The target is a GrpB family protein from the Terrabacteria group.

Target sequence: MADMRNIIVVPYDPRWPAMAAQEMAAIRDILGDALLAIHHIGSTAVPGLSAKPIIDLLPVVRKIEQVDDFNAAMAEMGYVARGENGIAGRRYFCKGPDDARSHHVHIFADGHPDIARHLNFRDYLREHPDVAVRYAQIKLRLAAQYRNDITRYVNGKGPFIREIEERAERQRSAGNAERTTDGD

Starting minibinder: MKKLSYEEQRKIIKEQFGPQALKEFEELYKKSKEKGVSDEEFNKIFYKFQYDLLEGGAPKDHF

Predicted structure:
């Protein structure tokens, strides 16, 4: 029972930002004082970028262990708690049936390196529409080639994702260094 | 769905997803054996676990 569902990549849906904002507001109400910030991340957060129609959200909290106290409230919204799911210091939630996910929620405590990783990737693609178009083309090709093979789809994206993460990190580091040395 | 031994499963999880995922997998195995889950049924659990890691974006080196 390896890959159970088709890899489906669709054109960017302009409703995604409003859908994300609505879901983020509900999660903010649940997490209350534990929440420091919440972000729309991933491909659905990049205008014009074809993507699997699954909204990725990244709440940032004070202490990651406190998130476990909210599992029941998250479940009332339809979220299944998945613990760390392979990333230390994360609480991961998914919403929707296995073959029709609607949302993924990735919760980290303030200071976790994956926060910057996700935000830098999103922000770079937002700032470089030509790169976002190339990424969309790669995803569409991989989805067509590996329709029922999530492993090969995910691995096929890897080299491009690593390149963009490196570019985003270099851009952010260069900007920070210029501000700290020039701003005085 | 290929039948794999527990040691083969461990190797795949470690190499593909790294030590955090391996730790989670080993705990899942321990709990499954405490409940009397057969090797055949655990092989299905292994493939589900692998799929969930891929879906959740748990690459070994941020791939």
């Amino acid at each position: 029972m390896a890959d159970m569902r088709n890899i489906i990549v669709v054109p960017y849906d302009p409703r995604w930002p409003a859908m994300a904002a609505q879901e983020m507001a509900a999660i903010r109400d649940i997490l209350g004082d534990a929440l420091l910030a919440i972000h729309h991340i991933g491909s659905t957060a990049v205008p014009g970028l074809s993507a699997k129609p699954i909204i990725d959200l990244l709440p940032v909290v004070r202490k990651i262990e406190q998130v476990d106290d909210f599992n029941a409230a998250m479940a009332e919204m339809g979220y299944v708690a998945r613990g760390e799911n392979g990333i230390a210091g994360r609480r991961y939630f998914c919403k929707g049936p296995d073959d029709a996910r609607s949302h993924h929620v990735h919760i980290f405590a303030d200071g976790h390196p994956d926060i910057a990783r996700h935000l830098n990737f999103r922000d770079y693609l937002r700032e470089h529409p030509d790169v976002a178009v190339r990424y969309a083309q790669i995803k569409l090709r991989l989805a067509a080639q590996y329709r029922n093979d999530i492993t090969r789809y995910v691995n096929g994206k890897g080299p491009f994702i690593r390149e963009i993460e490196e570019r985003a990190e270099r851009q952010r580091s260069a900007g920070n260094a210029e501000r700290t040395t020039d701003g005085d | 769905m290929k039948k794999l031994s527990y040691e083969e499963q461990r190797k795949i999880i470690k190499e593909q997803f790294g030590p955090q995922a391996l730790k989670e997998f080993e705990e899942l195995y321990k709990k499954s054996k405490e409940k009397g889950v057969s090797d055949e049924e655990f092989n299905k659990i292994f493939y589900k676990f692998q799929y969930d890691l891929l879906e959740g974006g748990a690459p070994k080196d941020h791939f």

Every structure here is a model, and every verdict on binding is a prediction drawn from a modelled interface, not a measurement.

## Q50L

Problem: Is the Q50L mutant of the starting design worth pursuing for binding?

Solution: No, it is predicted to bind worse. Position 50 lies in the binder's third helix, where neither glutamine nor leucine holds a lasting contact with the target, so the contacts do not explain the drop. The starting design remains the running best.

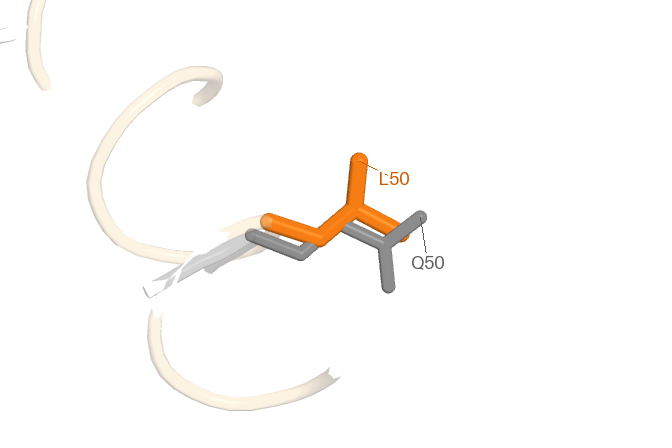
Q50L, with no target residue near enough to draw; close-ups show the old side chain in gray, the new in orange and target residues in blue. The close-ups each come from a single predicted structure, whose polar contacts are dashed; the description keeps to bonds found in a majority of the models.

## G56S

Problem: What verdict would you give G56S, also in helix 3?

Solution: Unfavourable; predicted binding goes down. Serine keeps glycine's backbone hydrogen bond to the target's Arg90, adds hydrogen bonds to Asn85 and Arg90, and rests against Tyr92. The binder's Lys48 also gains a salt bridge to target Asp98. However, binder Glu55 loses its hydrogen bond to target His104, and binder Ala58 leaves target Gly86. Making room for serine may cost its neighbours more than it brings.

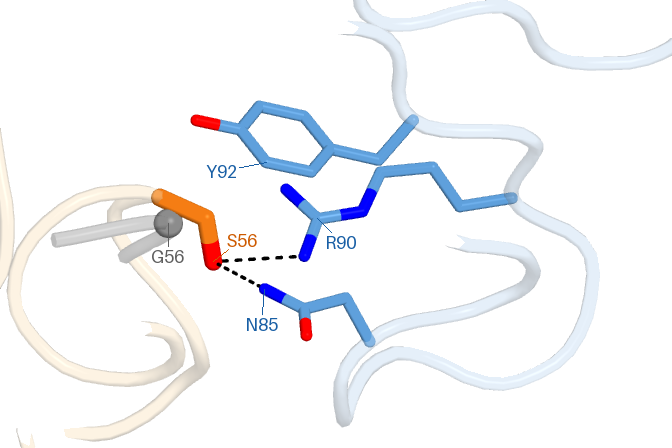
G56S beside target Asn85, Arg90 and Tyr92.

## K2E

Problem: Does K2E render the binder less effective?

Solution: No, it is predicted to be more effective. Neither residue at this N-terminal loop position steadily touches the target. The new contacts appear in the binder's C-terminal tail, where the backbones of Lys60 and Asp61 hydrogen-bond to target Arg117 and Lys60 also lies against it. Any effect of the charge reversal is presumably indirect. K2E becomes the running best.

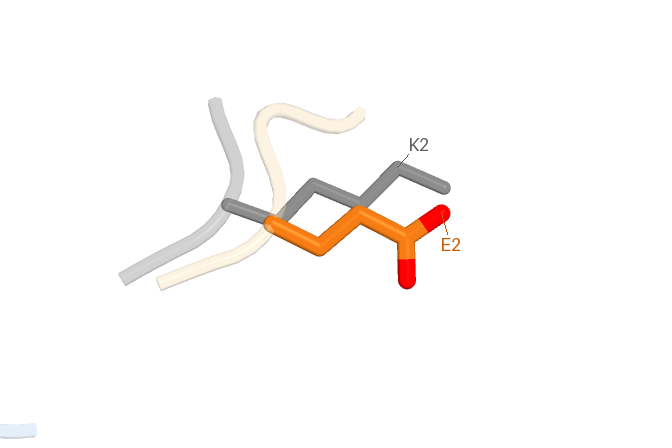
K2E, with no target residue close enough to show.

## A21T

Problem: What does A21T, in helix 2, do to the strength of the complex?

Solution: It weakens the modelled complex greatly. Threonine, like alanine, only grazes target Gly86, but binder Gln20 loses its packing on target Gly86 and Ala88, and binder Glu24 loses its packing on Asn85. New salt bridges from binder Lys48 and Asp52 do not compensate. A branched side chain probably keeps the helix from settling against this target loop.

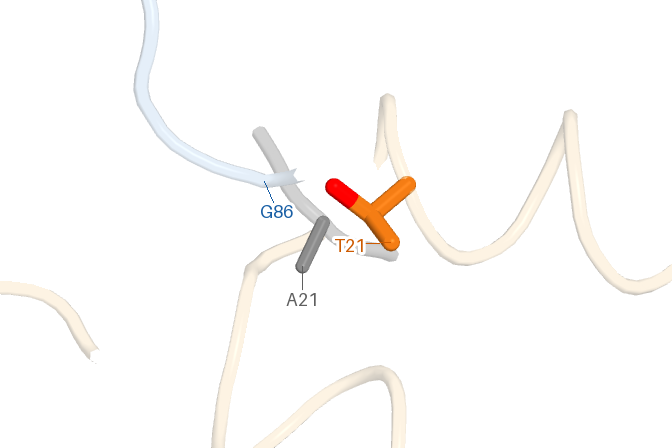
A21T next to target Gly86.

## Y51F

Problem: Is Y51F, in helix 3, a help, a hindrance or neither for binding?

Solution: A hindrance, by prediction. Phenylalanine keeps tyrosine's packing against target Arg5 and Ile150 and adds Asp3, so no lost contact explains the result. The hydroxyl may suit this partly polar site: Tyr51 hydrogen-bonds to Arg5 in the starting design, although not in the running best.

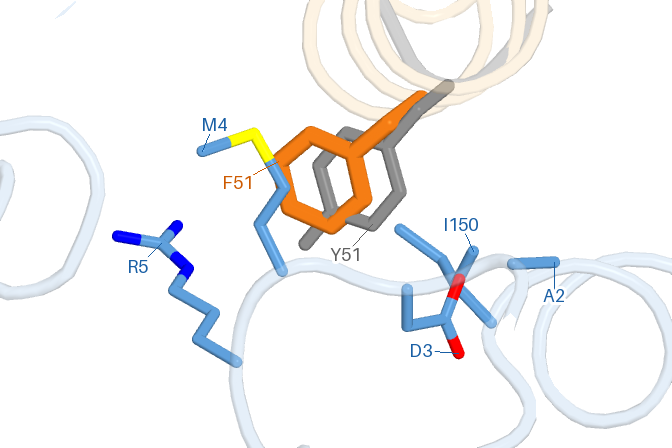
Y51F among target residues including Asp3, Arg5 and Ile150.

## E55H

Problem: Is E55H, a turn further along helix 3, worth pursuing?

Solution: No, it is predicted to bind far worse, and the model cannot place the mutant reliably. Glu55 forms a salt bridge with target Arg101 and a hydrogen bond with His104, packing against both. Histidine is bulkier and lacks the negative charge, so it probably cannot replace this anchor.

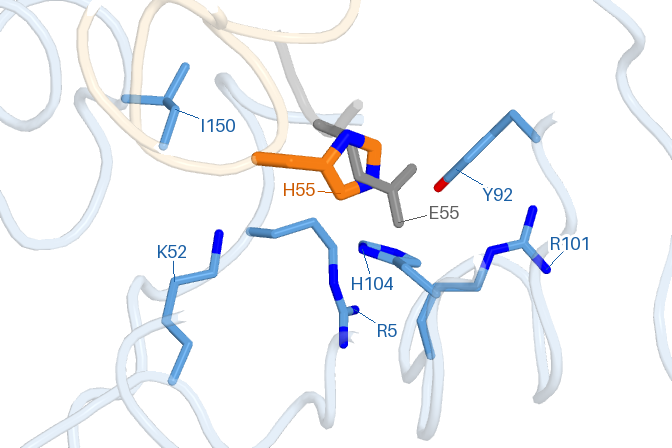
E55H with nearby target residues including Tyr92, Arg101 and His104.

## H62V

Problem: How would you judge H62V, in the binder's tail?

Solution: Unfavourable; computed binding falls. His62 hydrogen-bonds to target Arg117, His118 and Glu165 and packs against Arg117, Phe121, Ile161 and Glu165. Valine, with no polar side-chain group, merely brushes Lys157. The binder's Phe63 takes over some of the packing, but binder Asp61 loses its bonds to target Arg117 and Lys157. The imidazole ring appears to hold the tail in place.

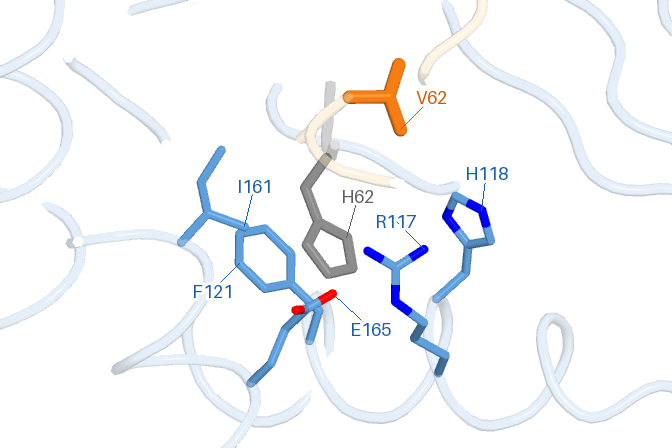
H62V near target Arg117, His118, Phe121, Ile161 and Glu165.

## E24K

Problem: Does E24K, in helix 2, make the binder less effective?

Solution: Yes, far less in the prediction, with no trustworthy bound pose. Glu24 sits near the target's Glu84, so reversing its charge looks attractive. Yet it also packs on target Asn85 and hydrogen-bonds to the backbone of Gly86. A carboxylate can accept a bond from a backbone NH and lysine cannot, which may matter more than the repulsion.

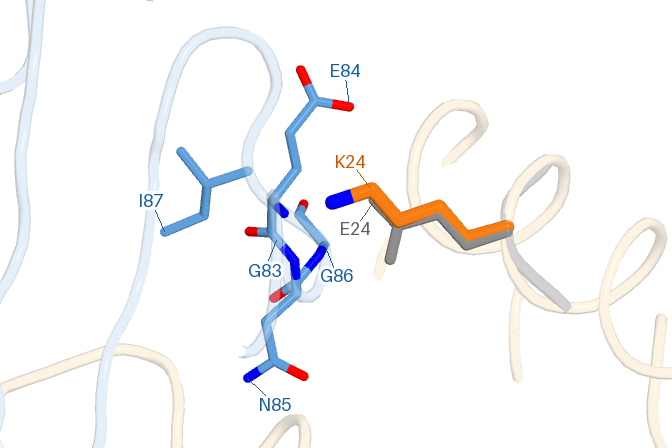
E24K laid onto the earlier design's pose, beside target Glu84, Asn85 and Gly86.

## D61H

Problem: What does D61H, in the tail, do to the strength of the complex?

Solution: It is predicted to weaken it. Asp61 makes a salt bridge with target Lys157 and a backbone hydrogen bond to Arg117, whereas histidine holds no lasting contact. Binder Lys60 and His62 also lose contacts with Arg117. The negative charge likely helps tether the tail to this basic surface.

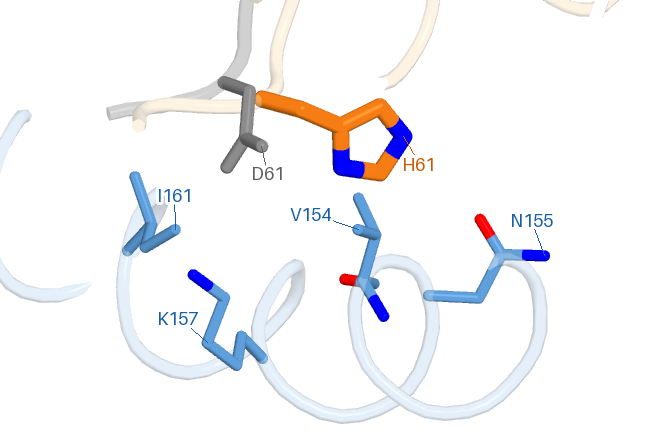
D61H near target Val154, Asn155, Lys157 and Ile161.

## D52Y

Problem: Would you call D52Y, in helix 3, a help, a hindrance or neither?

Solution: A major predicted hindrance, leaving no dependable pose. Asp52 pairs with target Arg82 in a salt bridge, and its backbone hydrogen-bonds to Asn85. Tyrosine removes the charge and adds a large ring, and either change could be responsible.

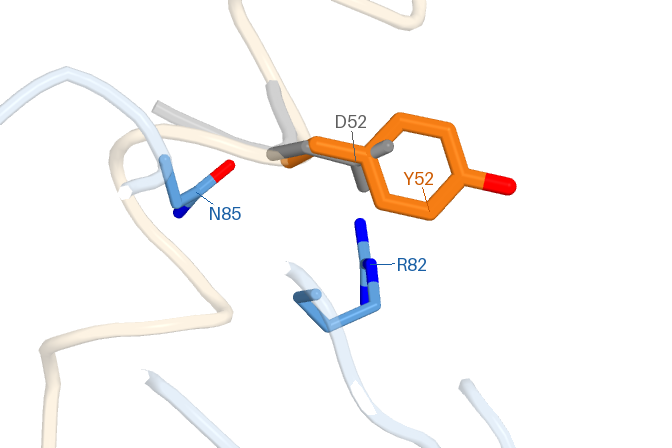
D52Y superimposed on the earlier design's pose, with target Arg82 and Asn85.

## H62Q

Problem: Is H62Q worth pursuing for binding?

Solution: No, it is expected to bind far worse. Glutamine can make hydrogen bonds, yet it keeps none of those made by His62 and packs only on target Val154. Binder Phe63 gains packing, but binder Asp61 again loses target Arg117 and Lys157. Taken with the valine result, this suggests that the site favours a flat ring that is also polar.

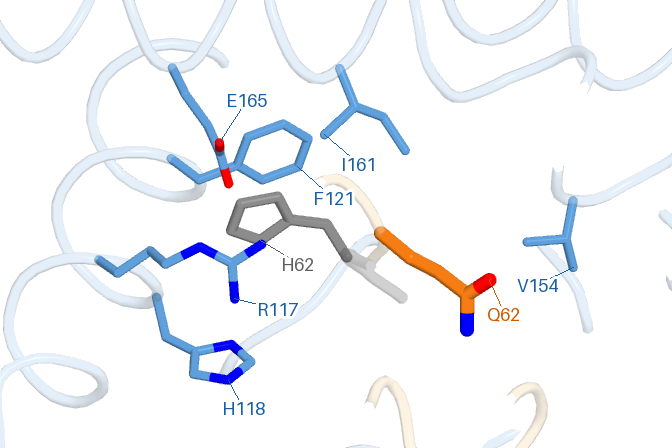
H62Q with target residues including Arg117, His118, Val154 and Glu165.

## G18R

Problem: What is your verdict on G18R, in the loop before helix 2?

Solution: Favourable; predicted binding goes up. Glycine has no steady contact, whereas arginine lies against target Ile87 and forms a salt bridge with Asp114, apparently outweighing the like charge of nearby Arg117. The binder's tail also rearranges. Lys60 and Asp61 release target Arg117, Asp61 pairs with target Arg162, and His62 and Phe63 gain packing on target Val154 and Arg117, respectively. K2E+G18R becomes the running best.

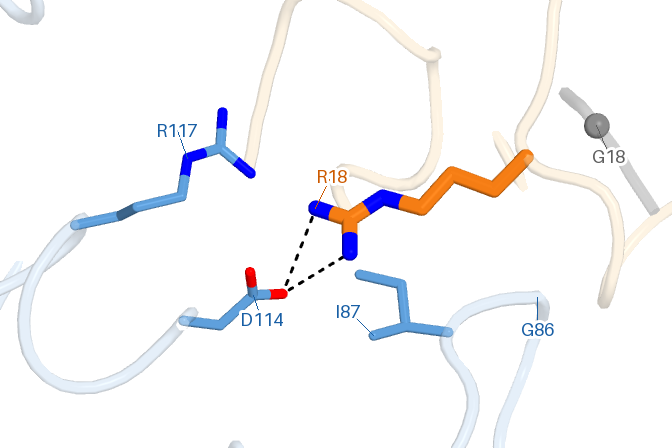
G18R beside target Gly86, Ile87, Asp114 and Arg117.

## D61L

Problem: Does D61L render the binder less effective?

Solution: Yes, according to the model. Asp61 now packs against target Arg162 and forms a salt bridge with it, and leucine does neither. Binder Phe63 also comes away from target His118, Phe121 and Glu165. As with histidine here, removing the acid seems to loosen the surrounding tail.

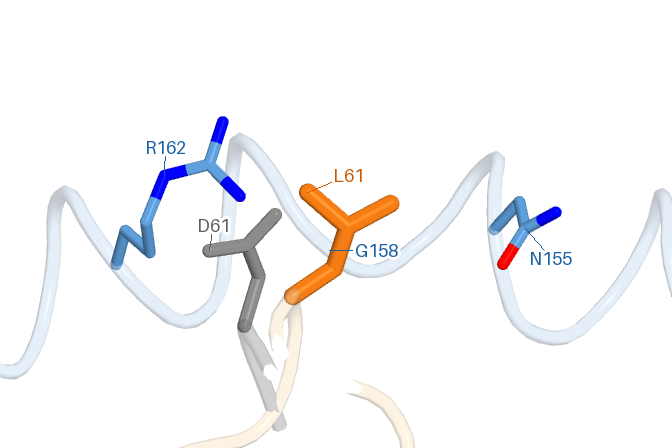
D61L near target Asn155, Gly158 and Arg162.

## A21Q

Problem: What does A21Q do to the strength of the complex?

Solution: It weakens the predicted complex sharply, and no convincing pose emerges. Ala21 makes only glancing contact with target Gly86, which might suggest spare room. But branched threonine and long, flexible glutamine both fare badly, so alanine's value probably lies in being small.

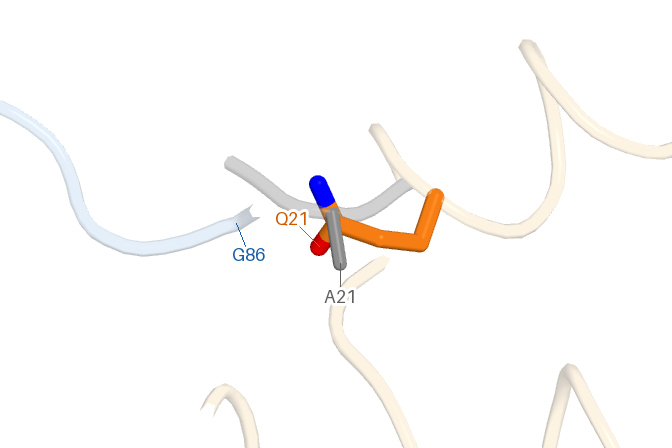
A21Q next to target Gly86.

## K44L

Problem: Is K44L, in helix 3, a help, a hindrance or neither?

Solution: Neither, really; predicted binding is about the same. Lys44 only skims the target's Met1, and leucine makes no steady contact, so there seems little to lose. The running best keeps its lysine.

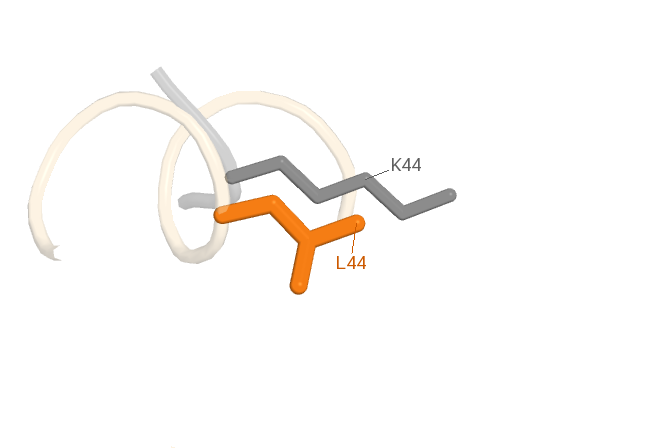
K44L, with no target residue within drawing range.

## R18L

Problem: Is the R18L mutant worth pursuing?

Solution: No, it binds worse in the model. Leucine gives up arginine's salt bridge to target Asp114 and only brushes Gly86 and Ile87, while binder Phe63 loses target Phe121. Escaping the like charge of target Arg117 is not enough. Arginine's reach and positive charge both seem useful here.

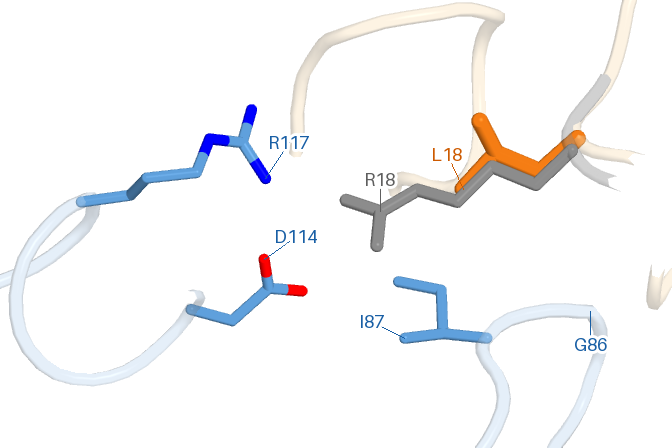
R18L with target Gly86, Ile87, Asp114 and Arg117.

## K44W

Problem: What verdict would you give K44W?

Solution: Neutral; computed binding is essentially flat. Tryptophan packs against target Met1, which lysine hardly reaches, but contact with a probably mobile chain end may be worth little. The running best is unchanged.

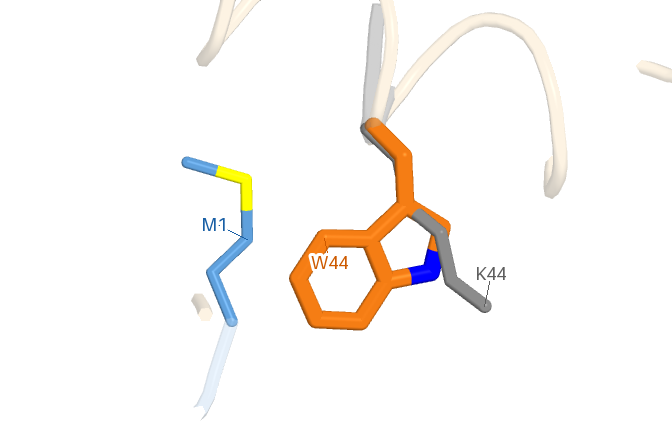
K44W beside target Met1.

## K48L

Problem: Does K48L, in helix 3, leave the binder less effective?

Solution: Yes, it is predicted to be far less effective. Lys48 packs on target Met4 and lies near the like-charged Arg82, while leucine has no lasting contact. Binder Glu24 also loses its packing on target Asn85, and binder Glu55 loses its packing on Arg101 and its hydrogen bond to His104. The mutation appears to unsettle the wider interface, though the contacts do not show how.

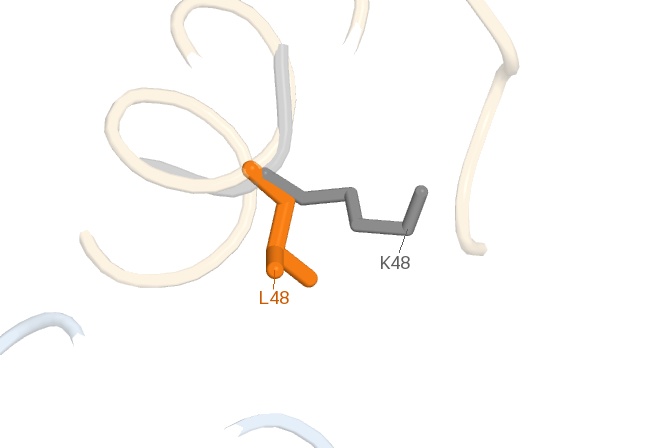
K48L with the old binder laid onto the new pose, and no target residue near enough to draw.

## What the target wants

The best design overall is K2E+G18R, which has a confidently modelled interface and is predicted to bind far better than the starting design.

Final sequence: MEKLSYEEQRKIIKEQFRPQALKEFEELYKKSKEKGVSDEEFNKIFYKFQYDLLEGGAPKDHF

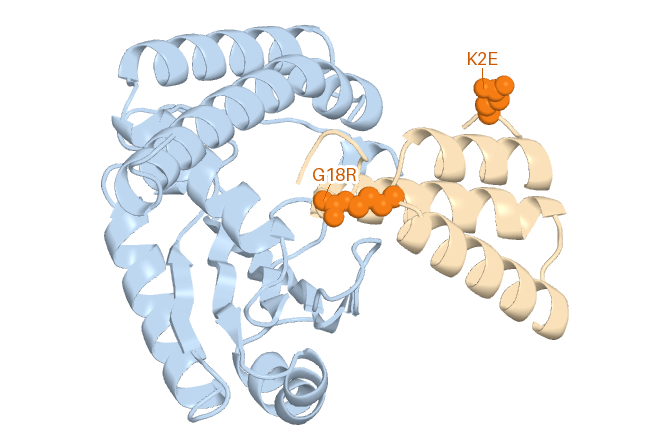
The whole final complex, with the target in pale blue, the binder in pale orange and the side chains changed by K2E+G18R as orange spheres.

The predictions favour a close fit between binder helix 2 and the target loop from Glu84 to Ala88. Binder Gln20 and Glu24 supply hydrogen bonds and packing, with a small alanine at position 21. Just before this helix, a long, positive arginine at 18 reaches target Ile87 and Asp114.

In helix 3, they favour an acid at 55 for target Arg101 and His104, glycine at 56 beside target Arg90, and lysine at 48. Aspartate is preferred to tyrosine at 52, although its salt bridge is absent from the final model. Binder Tyr51 packs on target Met4 and Ile150 and hydrogen-bonds to the Met4 backbone. Binder Leu54, never varied, covers target Ile150, Thr151 and Val154.

In the tail, the models prefer an acid at 61 and histidine at 62, which finally rests on target Val154, Gly158 and Ile161. Binder Phe63, also never varied, packs against target Arg117, His118, Phe121 and Glu165. Away from the contacts, Glu2 and Gln50 are favoured for unclear reasons, while position 44 tolerates both substitutions tried.

The predictions argue against adding bulk at 21 or 56, removing the acids at 24, 52, 55 or 61, and replacing a charged residue merely because a like charge sits nearby. They also warn against judging a mutation by its own contacts alone, since a local gain can come with losses elsewhere in the interface.